Designing a minibinder for a Bacillales ATP-binding domain-containing protein

The target is an ATP-binding domain-containing protein from Bacillales, possibly just one domain of it: MRYEFEEIKKMIYGFLKSEFHSLGIICKTQVQAREVNQTIKNLSKDVYLLSFDSEEYHEGIIITSTHMAKGLEFDQVIVPFVDEPTYHTELDKSLLYIACTRAMHKFDLLYSGDRTLLLRSE

The starting minibinder is: MARRRSSESELQRELERALREARELVEKYGKLGALAILFRKYTVVKPENYIVLSFESNRNAGIYAAAFLEVIEKEGVTLEEFLEALRR

In silico complex, binder last:
């Protein structure tokens, strides 16, 4: 089980209690976005998977990939699955920059690389 | 509908300014000092073996995150190296 989904759920609950109106969950790929959507879609009626060009703007929680998120902005953005296998090329790094710049007020990055040093110090 | 064309262009210019300012911070304070200035919040989730890095701002929180990541990559600082330096 990916523990990142439990953290994403916690962040969604925090968002729902906040004064923010939009949350973007931005994955590298549409496959990852669909996986997140399947896990969290029942947490709120305001969860939307953006997998096509959409003419409609939705308040709430938008799950999508980086290329679909370009040109949009959100009060809060979450980028999950930030690890070496997923984000390792120069193109992948520019996708991270695109995802970061969608966030107006809060940006959360879930990093799951080698944390041995941090775990020992915690 | 959700897209704002002038907002995207201005955001790109703001990003470019922030990246230049990050390089100036490295010149003035060194790479670890620059990262500390750019970093706003850090969370470790012990039982899940992952790290949550959080950036908050009244505006443009993503720009601070992008500048932080730029310094990490360009200066060759690993996330582990930076977090270790914060403990000292």
């Amino acid at each position: 089980m990916r523990y990142e989904f439990e953290e994403i759920k916690k962040m969604i609950y925090g968002f729902l209690k906040s004064e923010f109106h939009s949350l973007g969950i931005i994955c590298k790929t549409q496959v990852q976005a669909r996986e997140v959507n399947q896990t969290i879609k029942n947490l709120s009626k305001d969860v939307y998977l953006l997998s096509f060009d959409s003419e409609e703007y939705h308040e709430g929680i938008i799950i999508t990939s980086t290329h679909m998120a370009k040109g949009l902005e959100f009060d809060q953005v979450i980028v999950p699955f930030v690890d070496e296998p997923t984000y390792h090329t120069e193109l992948d790094k520019s996708l991270l920059y695109i995802a970061c710049t969608r966030a107006m007020h809060k940006f959360d990055l879930l990093y799951s690389g080698d944390r041995t040093l941090l775990l020992r110090s915690e | 509908m959700a897209r704002r064309r002038s907002s995207e262009s201005e955001l790109q210019r703001e990003l470019e300014r922030a990246l230049r300012e990050a390089r100036e911070l490295v010149e003035k304070y060194g790479k670890l000092g620059a990262l500390a200035i750019l970093f706003r919040k850090y969370t470790v989730v012990k039982p899940e073996n992952y790290i949550v890095l959080s950036f908050e701002s009244n505006r443009n929180a993503g720009i601070y995150a992008a500048a932080f990541l730029e310094v990490i990559e360009k200066e060759g600082v690993t996330l582990e190296e930076f977090l270790e330096a914060l403990r000292r």

All structures and effects described here come from computation, and none is measured in an experiment.

What happens when K46L replaces a lysine with leucine in the binder's first strand? The candidate ranks lower, and the starting sequence remains the working design. Neither residue holds a steady contact with the target. Elsewhere, binder R5 gains a hydrogen bond to the backbone of target T101, and target Y111 trades its contact with binder L79 for one with binder Y50. These shifts do not clearly explain the drop.

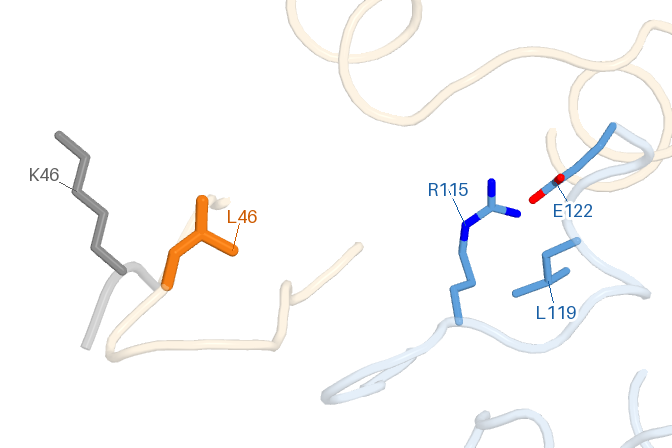
K46L is shown with the old side chain in gray, the new one in orange, and target R115, L119 and E122 in blue. In every panel, a dashed line is a polar contact in that particular model; the text goes by what most predictions agree on, which may be fewer bonds.

How does the binder respond to L53F, an aromatic ring in its second strand? Predicted affinity is far lower. L53 pairs its backbone with that of target L109 and rests against the same residue, whereas the candidate cannot be placed reliably on the target. The rigid ring may need more room than the paired strands allow, so leucine stays.

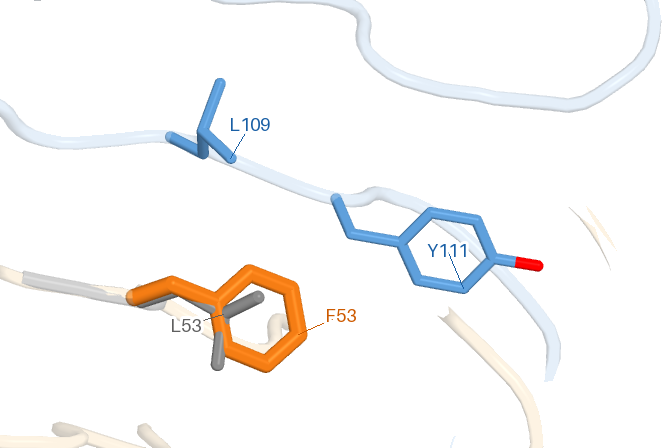
L53F is shown with target L109 and Y111.

What about P47G, in the loop between the binder's first two strands? This candidate ranks higher and becomes the working design. Neither proline nor glycine touches the target consistently, so contacts offer no explanation. Glycine permits backbone angles that proline forbids, which might help the neighboring strands settle into position.

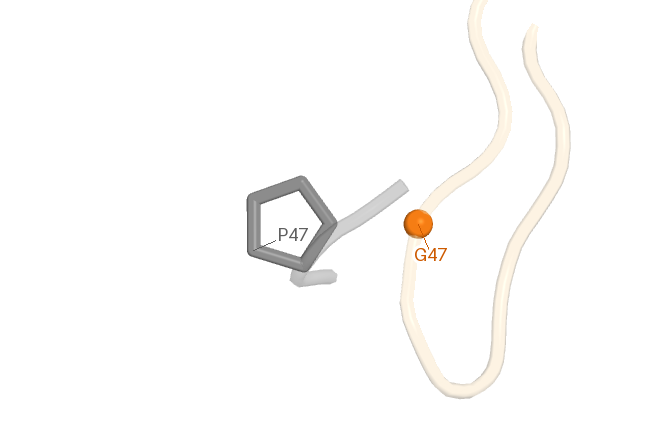
P47G is shown, with no target residue near enough to draw.

What does F55P do to the binder's second strand? The modelled interaction gets much weaker, and the mutation is dropped. F55 shares a backbone hydrogen bond with target F107 and also packs against it; with proline, no dependable arrangement of the complex emerges. Proline lacks an amide hydrogen and fits poorly within a strand, so it probably disrupts the pairing as well as removing the aromatic surface.

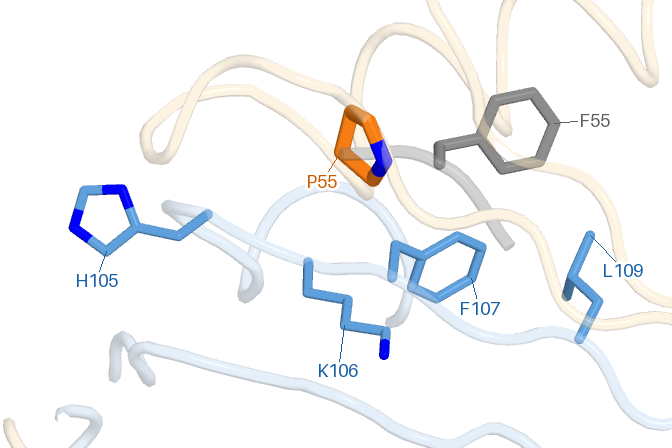
F55P is shown with target H105, K106, F107 and L109.

How does K46L fare with glycine now next door at binder position 47? Predicted affinity is higher, and the working design carries both mutations. Where K46 has no lasting contact, L46 makes a hydrogen bond through its backbone to target R115. Binder Y50, I51 and E80 also gain packing against target E4, L118 and L119, respectively. Since the same mutation ranks lower beside proline, its benefit appears to depend on P47G, perhaps because the freer loop can reposition the backbone.

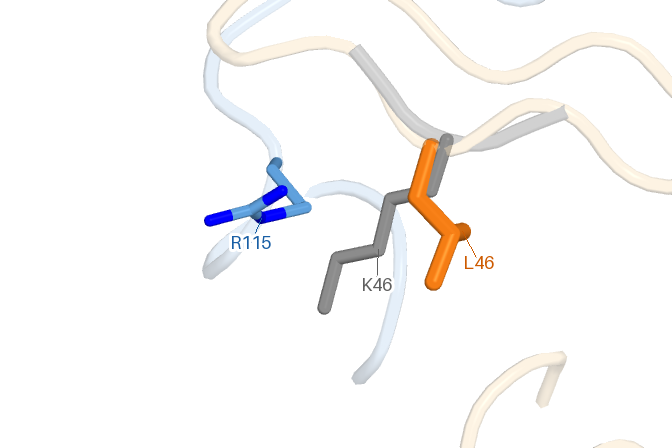
K46L is shown with target R115.

Does reversing a charge with R17E, in the binder's first helix, make a difference? The candidate ranks lower, so arginine stays. Neither side chain engages the target steadily. A change in the helix's own charge balance could be responsible, but the contacts leave the cause open.

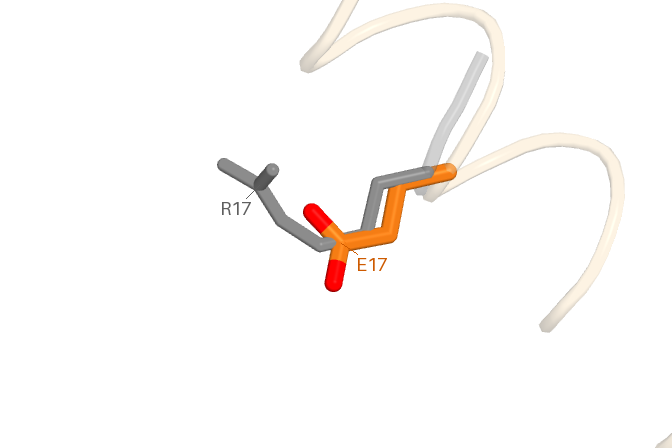
R17E is shown, with no target residue within drawing range.

What follows from A61Q, at the start of the binder's third helix? Predicted affinity is much lower, and alanine is retained. A61 forms a backbone hydrogen bond with target M104 and nestles against target H105 and K106. With glutamine, the binder's placement becomes uncertain, suggesting that a longer side chain does not fit where the two backbones approach so closely.

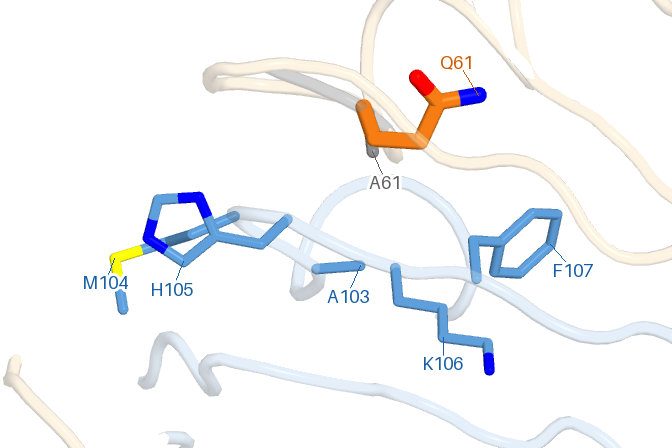
A61Q is shown with target residues A103 through F107.

And if T78D puts an aspartate in the loop before the binder's fourth helix? The modelled interaction gets weaker, and the working design is unchanged. T78 lies against target R120 and S121, while D78 only grazes R120. An acid near an arginine might seem attractive, but no salt bridge forms there. The lost packing seems to outweigh the new contacts that binder R3 and R5 make with target E73.

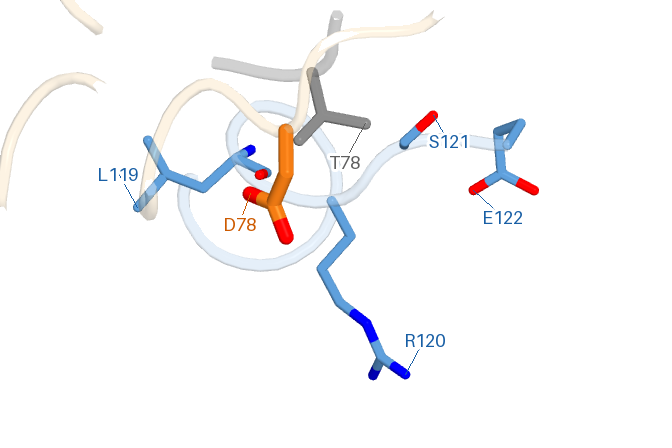
T78D is shown with target L119, R120, S121 and E122.

What is the effect of N60I, in the loop leading into the binder's third helix? It ranks far lower and is set aside. N60 makes a backbone hydrogen bond with target M104, and the candidate has no well-defined position on the target. Even a backbone contact can depend on the side chain: asparagine readily adopts turn shapes that branched isoleucine resists, which may be the difficulty here.

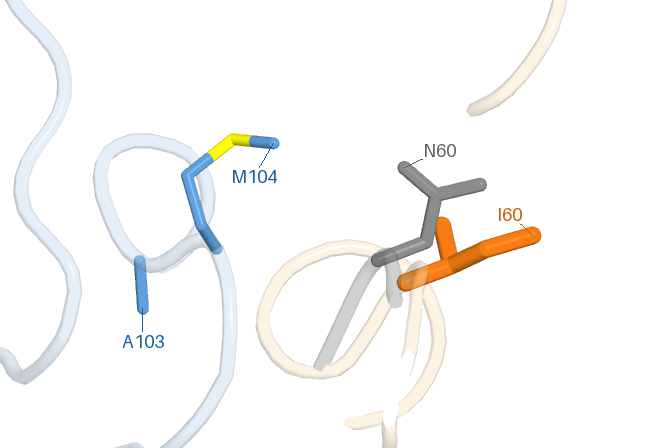
N60I is shown with target A103 and M104.

How does I51V, which trims one carbon from a side chain in the binder's second strand, compare? Predicted affinity is lower, so isoleucine remains. Valine keeps the backbone hydrogen bond with target Y111 but loses isoleucine's packing against target L118 and L119. Binder Y50 and E80 also lose touch with target E4 and L119, respectively. The extra carbon likely helps bridge the distance to those nonpolar leucines.

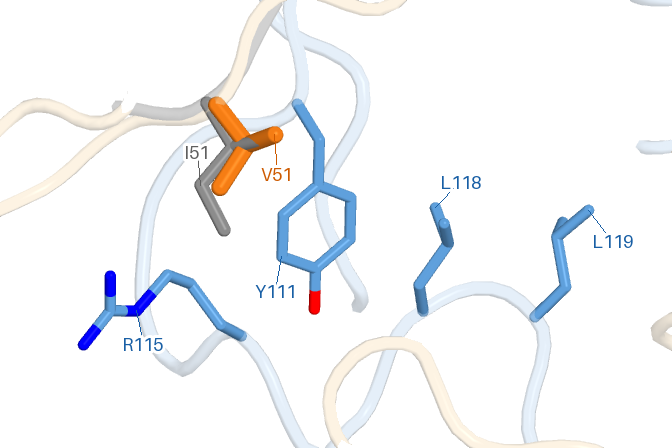
I51V is shown with target Y111, R115, L118 and L119.

What comes of A66Y in the binder's third helix? The modelled interaction gets far weaker, and alanine stays. A66 only brushes target Y97 and C100, whereas tyrosine presses against both. Other contacts rearrange: binder E8 loses its hydrogen bond and packing with target G71, and binder L15 moves from target T101 to Y97. The ring may gain its local contacts at the cost of displacing the binder's first helix.

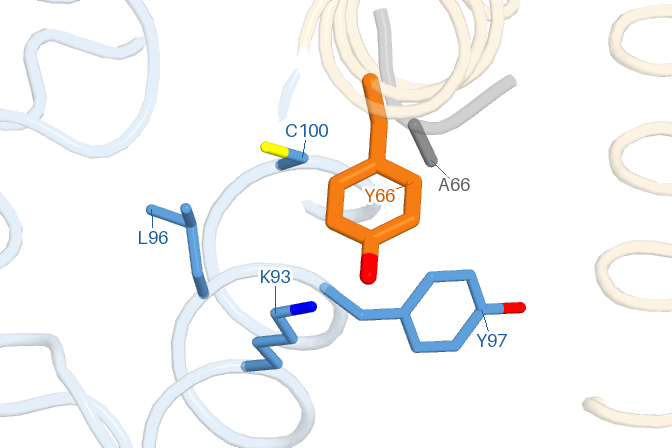
A66Y is shown with target K93, L96, Y97 and C100.

Where does L79V, in the binder's fourth helix, rank? It comes out lower than the working design and is not kept. L79 packs against target Y111 and L119 and shares a backbone hydrogen bond with L119. Valine retains only the Y111 contact. The shorter side chain apparently loosens the hold on this end of the target, despite a new contact between binder E48 and target Y3.

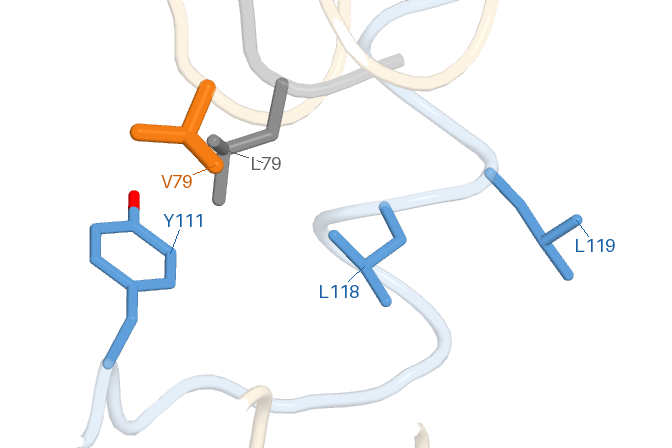
L79V is shown with target Y111, L118 and L119.

What if N49E adds a negative charge just before the binder's second strand? Predicted affinity is lower, and asparagine is retained. Both residues lean on target Y3, but glutamate loses the backbone hydrogen bond with target G113. Binder E8 and L15 also lose packing against target G71 and T101, respectively. An altered loop shape could account for this, possibly by shifting how the whole binder sits.

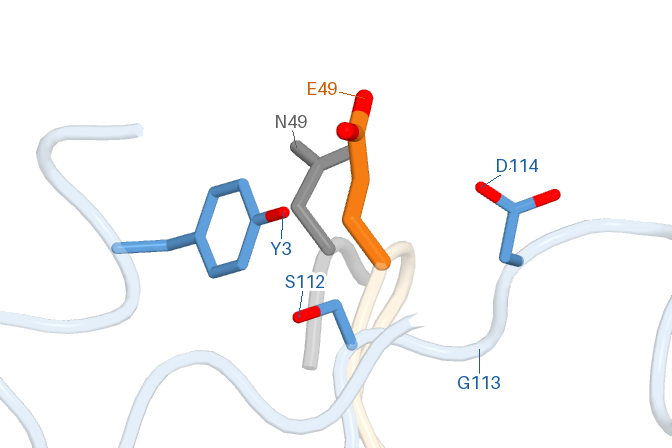
N49E is shown with target Y3, S112, G113 and D114.

How does G62Y, early in the binder's third helix, turn out? The candidate ranks much lower and is discarded. G62 makes a backbone hydrogen bond with target A103, while the tyrosine version yields no trustworthy model of the complex. Having no side chain probably lets glycine approach more closely than a bulky ring can.

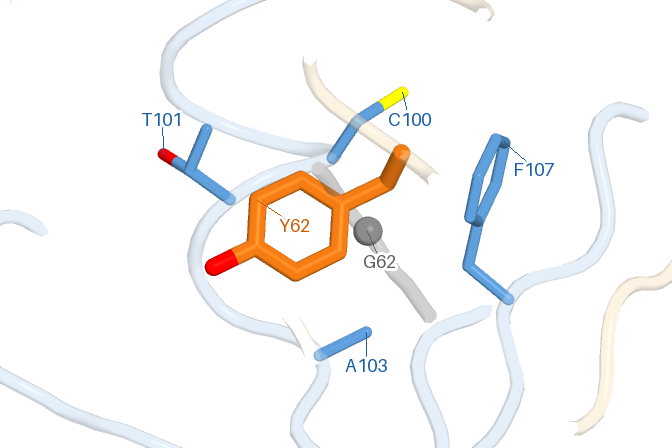
G62Y is shown with target C100, T101, A103 and F107.

One turn along that helix, what does A65N bring? The modelled interaction gets much weaker, so A65 stays. Its methyl group sits against target F107, and with asparagine it is unclear where the binder docks. A larger, polar amide is likely a poor match for this nonpolar spot, where it may lack hydrogen-bond partners.

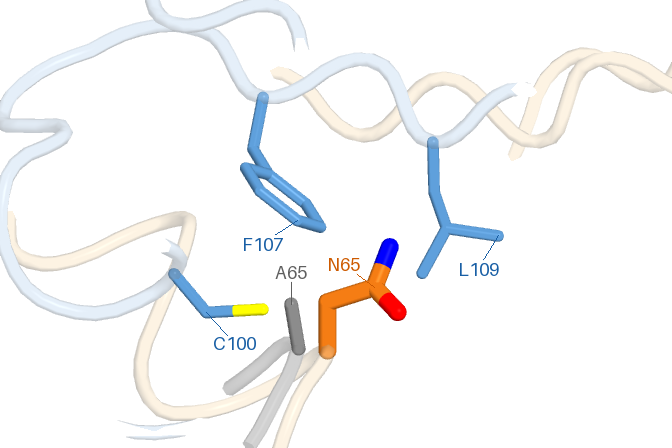
A65N is shown with target C100, F107 and L109.

What happens when F68M exchanges a ring for a flexible chain in the same binder helix? Predicted affinity is higher, and F68M joins K46L and P47G in the working design. Neither residue contacts the target steadily. Elsewhere, binder R3 gains a salt bridge with target E73, and binder Y50 and A66 gain packing against target S112 and C100, while some packing against target E4, F107 and L96 disappears. Methionine may adjust the binder's internal packing, though these mixed changes establish no single cause.

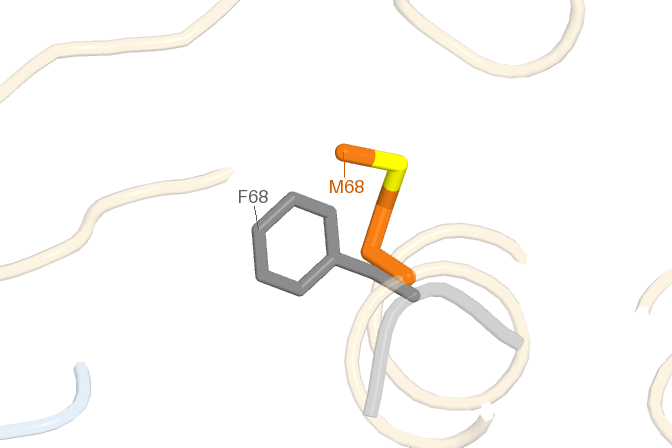
F68M is shown, with no target residue close enough to include.

Back at the start of the binder's third helix, how does the nonpolar A61I perform? It ranks far lower, and alanine again remains. Alanine's backbone bond to target M104 and its packing against H105 and K106 give way to a complex that cannot be modelled with confidence. Polar glutamine and nonpolar isoleucine have the same effect here, which points to size more than polarity.

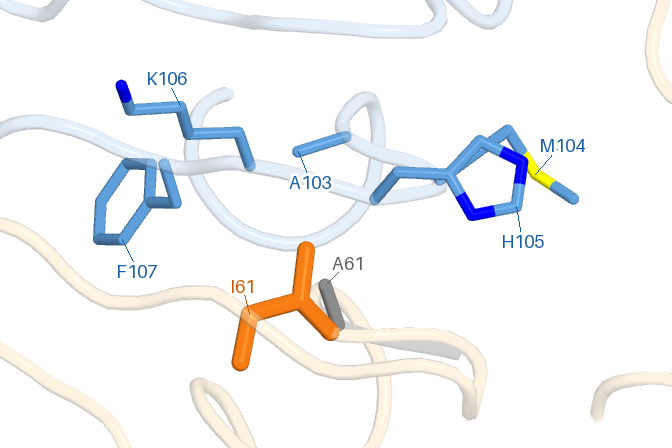
A61I is shown with target residues A103 through F107.

What does the charge reversal E73R do, farther along the binder's third helix? The modelled interaction gets far weaker, and glutamate is kept. Binder E73 hydrogen-bonds to target Y111 and forms a salt bridge with target R115. Arginine turns to other target residues, forming a salt bridge with E90, packing against K93 and hydrogen-bonding to Y97. These contacts apparently do not make up for the original pair, and repulsion from target R115 may drive the switch.

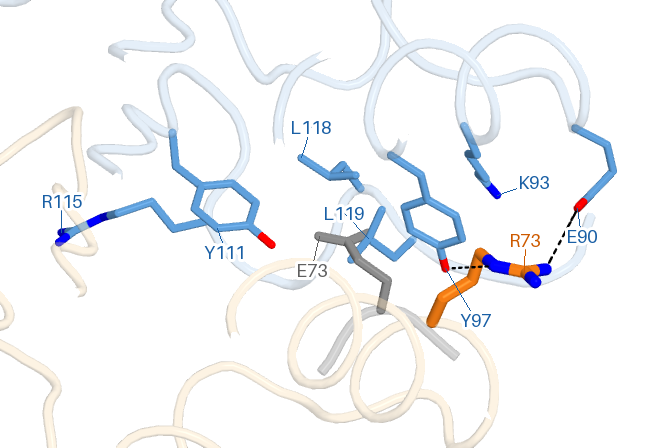
Binder E73R is shown with target residues including E90, K93, Y97, Y111 and R115.

The best design overall carries K46L, P47G and F68M. It ranks far higher than the start, and its interface is predicted with confidence. Its sequence is: MARRRSSESELQRELERALREARELVEKYGKLGALAILFRKYTVVLGENYIVLSFESNRNAGIYAAAMLEVIEKEGVTLEEFLEALRR

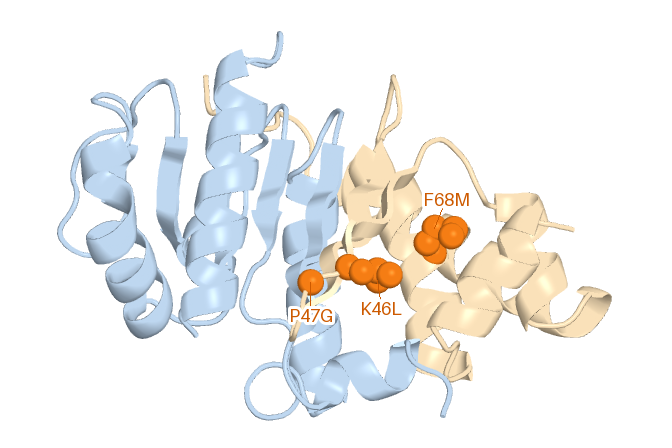
The whole complex is shown with the target in pale blue, the binder in pale orange, and the side chains that differ from the start as orange spheres.

The predictions favor a binder that pairs a strand with the target's own. Binder I51, L53 and F55 make backbone hydrogen bonds with target Y111, L109 and F107, while binder Y50 and V52 pack against target E7 and L110. Along this strand, isoleucine is preferred to the shorter valine at 51, leucine to phenylalanine at 53, and proline is best avoided at 55.

The following loop and helix fit closely against the target from C100 to F107. Here the models favor a turn-friendly asparagine at binder position 60, glycine at 62, and alanine at 61, 65 and 66. Every enlargement tried at those glycine and alanine positions sharply lowers predicted affinity, even when it adds local contacts.

Around this center, the predictions favor an acidic binder E73 facing target Y111 and R115, N49 beside target Y3, T78 against target R120, and the full length of L79 against target L119. The binder's first helix adds a salt bridge from E8 to target R102 and packs L11 and L15 against target T101, though no candidate tests these positions. The gains in predicted affinity all come from positions with no steady target contact beforehand, so the predictions favor preserving the close-fitting interface while adjusting the residues that support it, and judging each mutation in the context of its neighbors.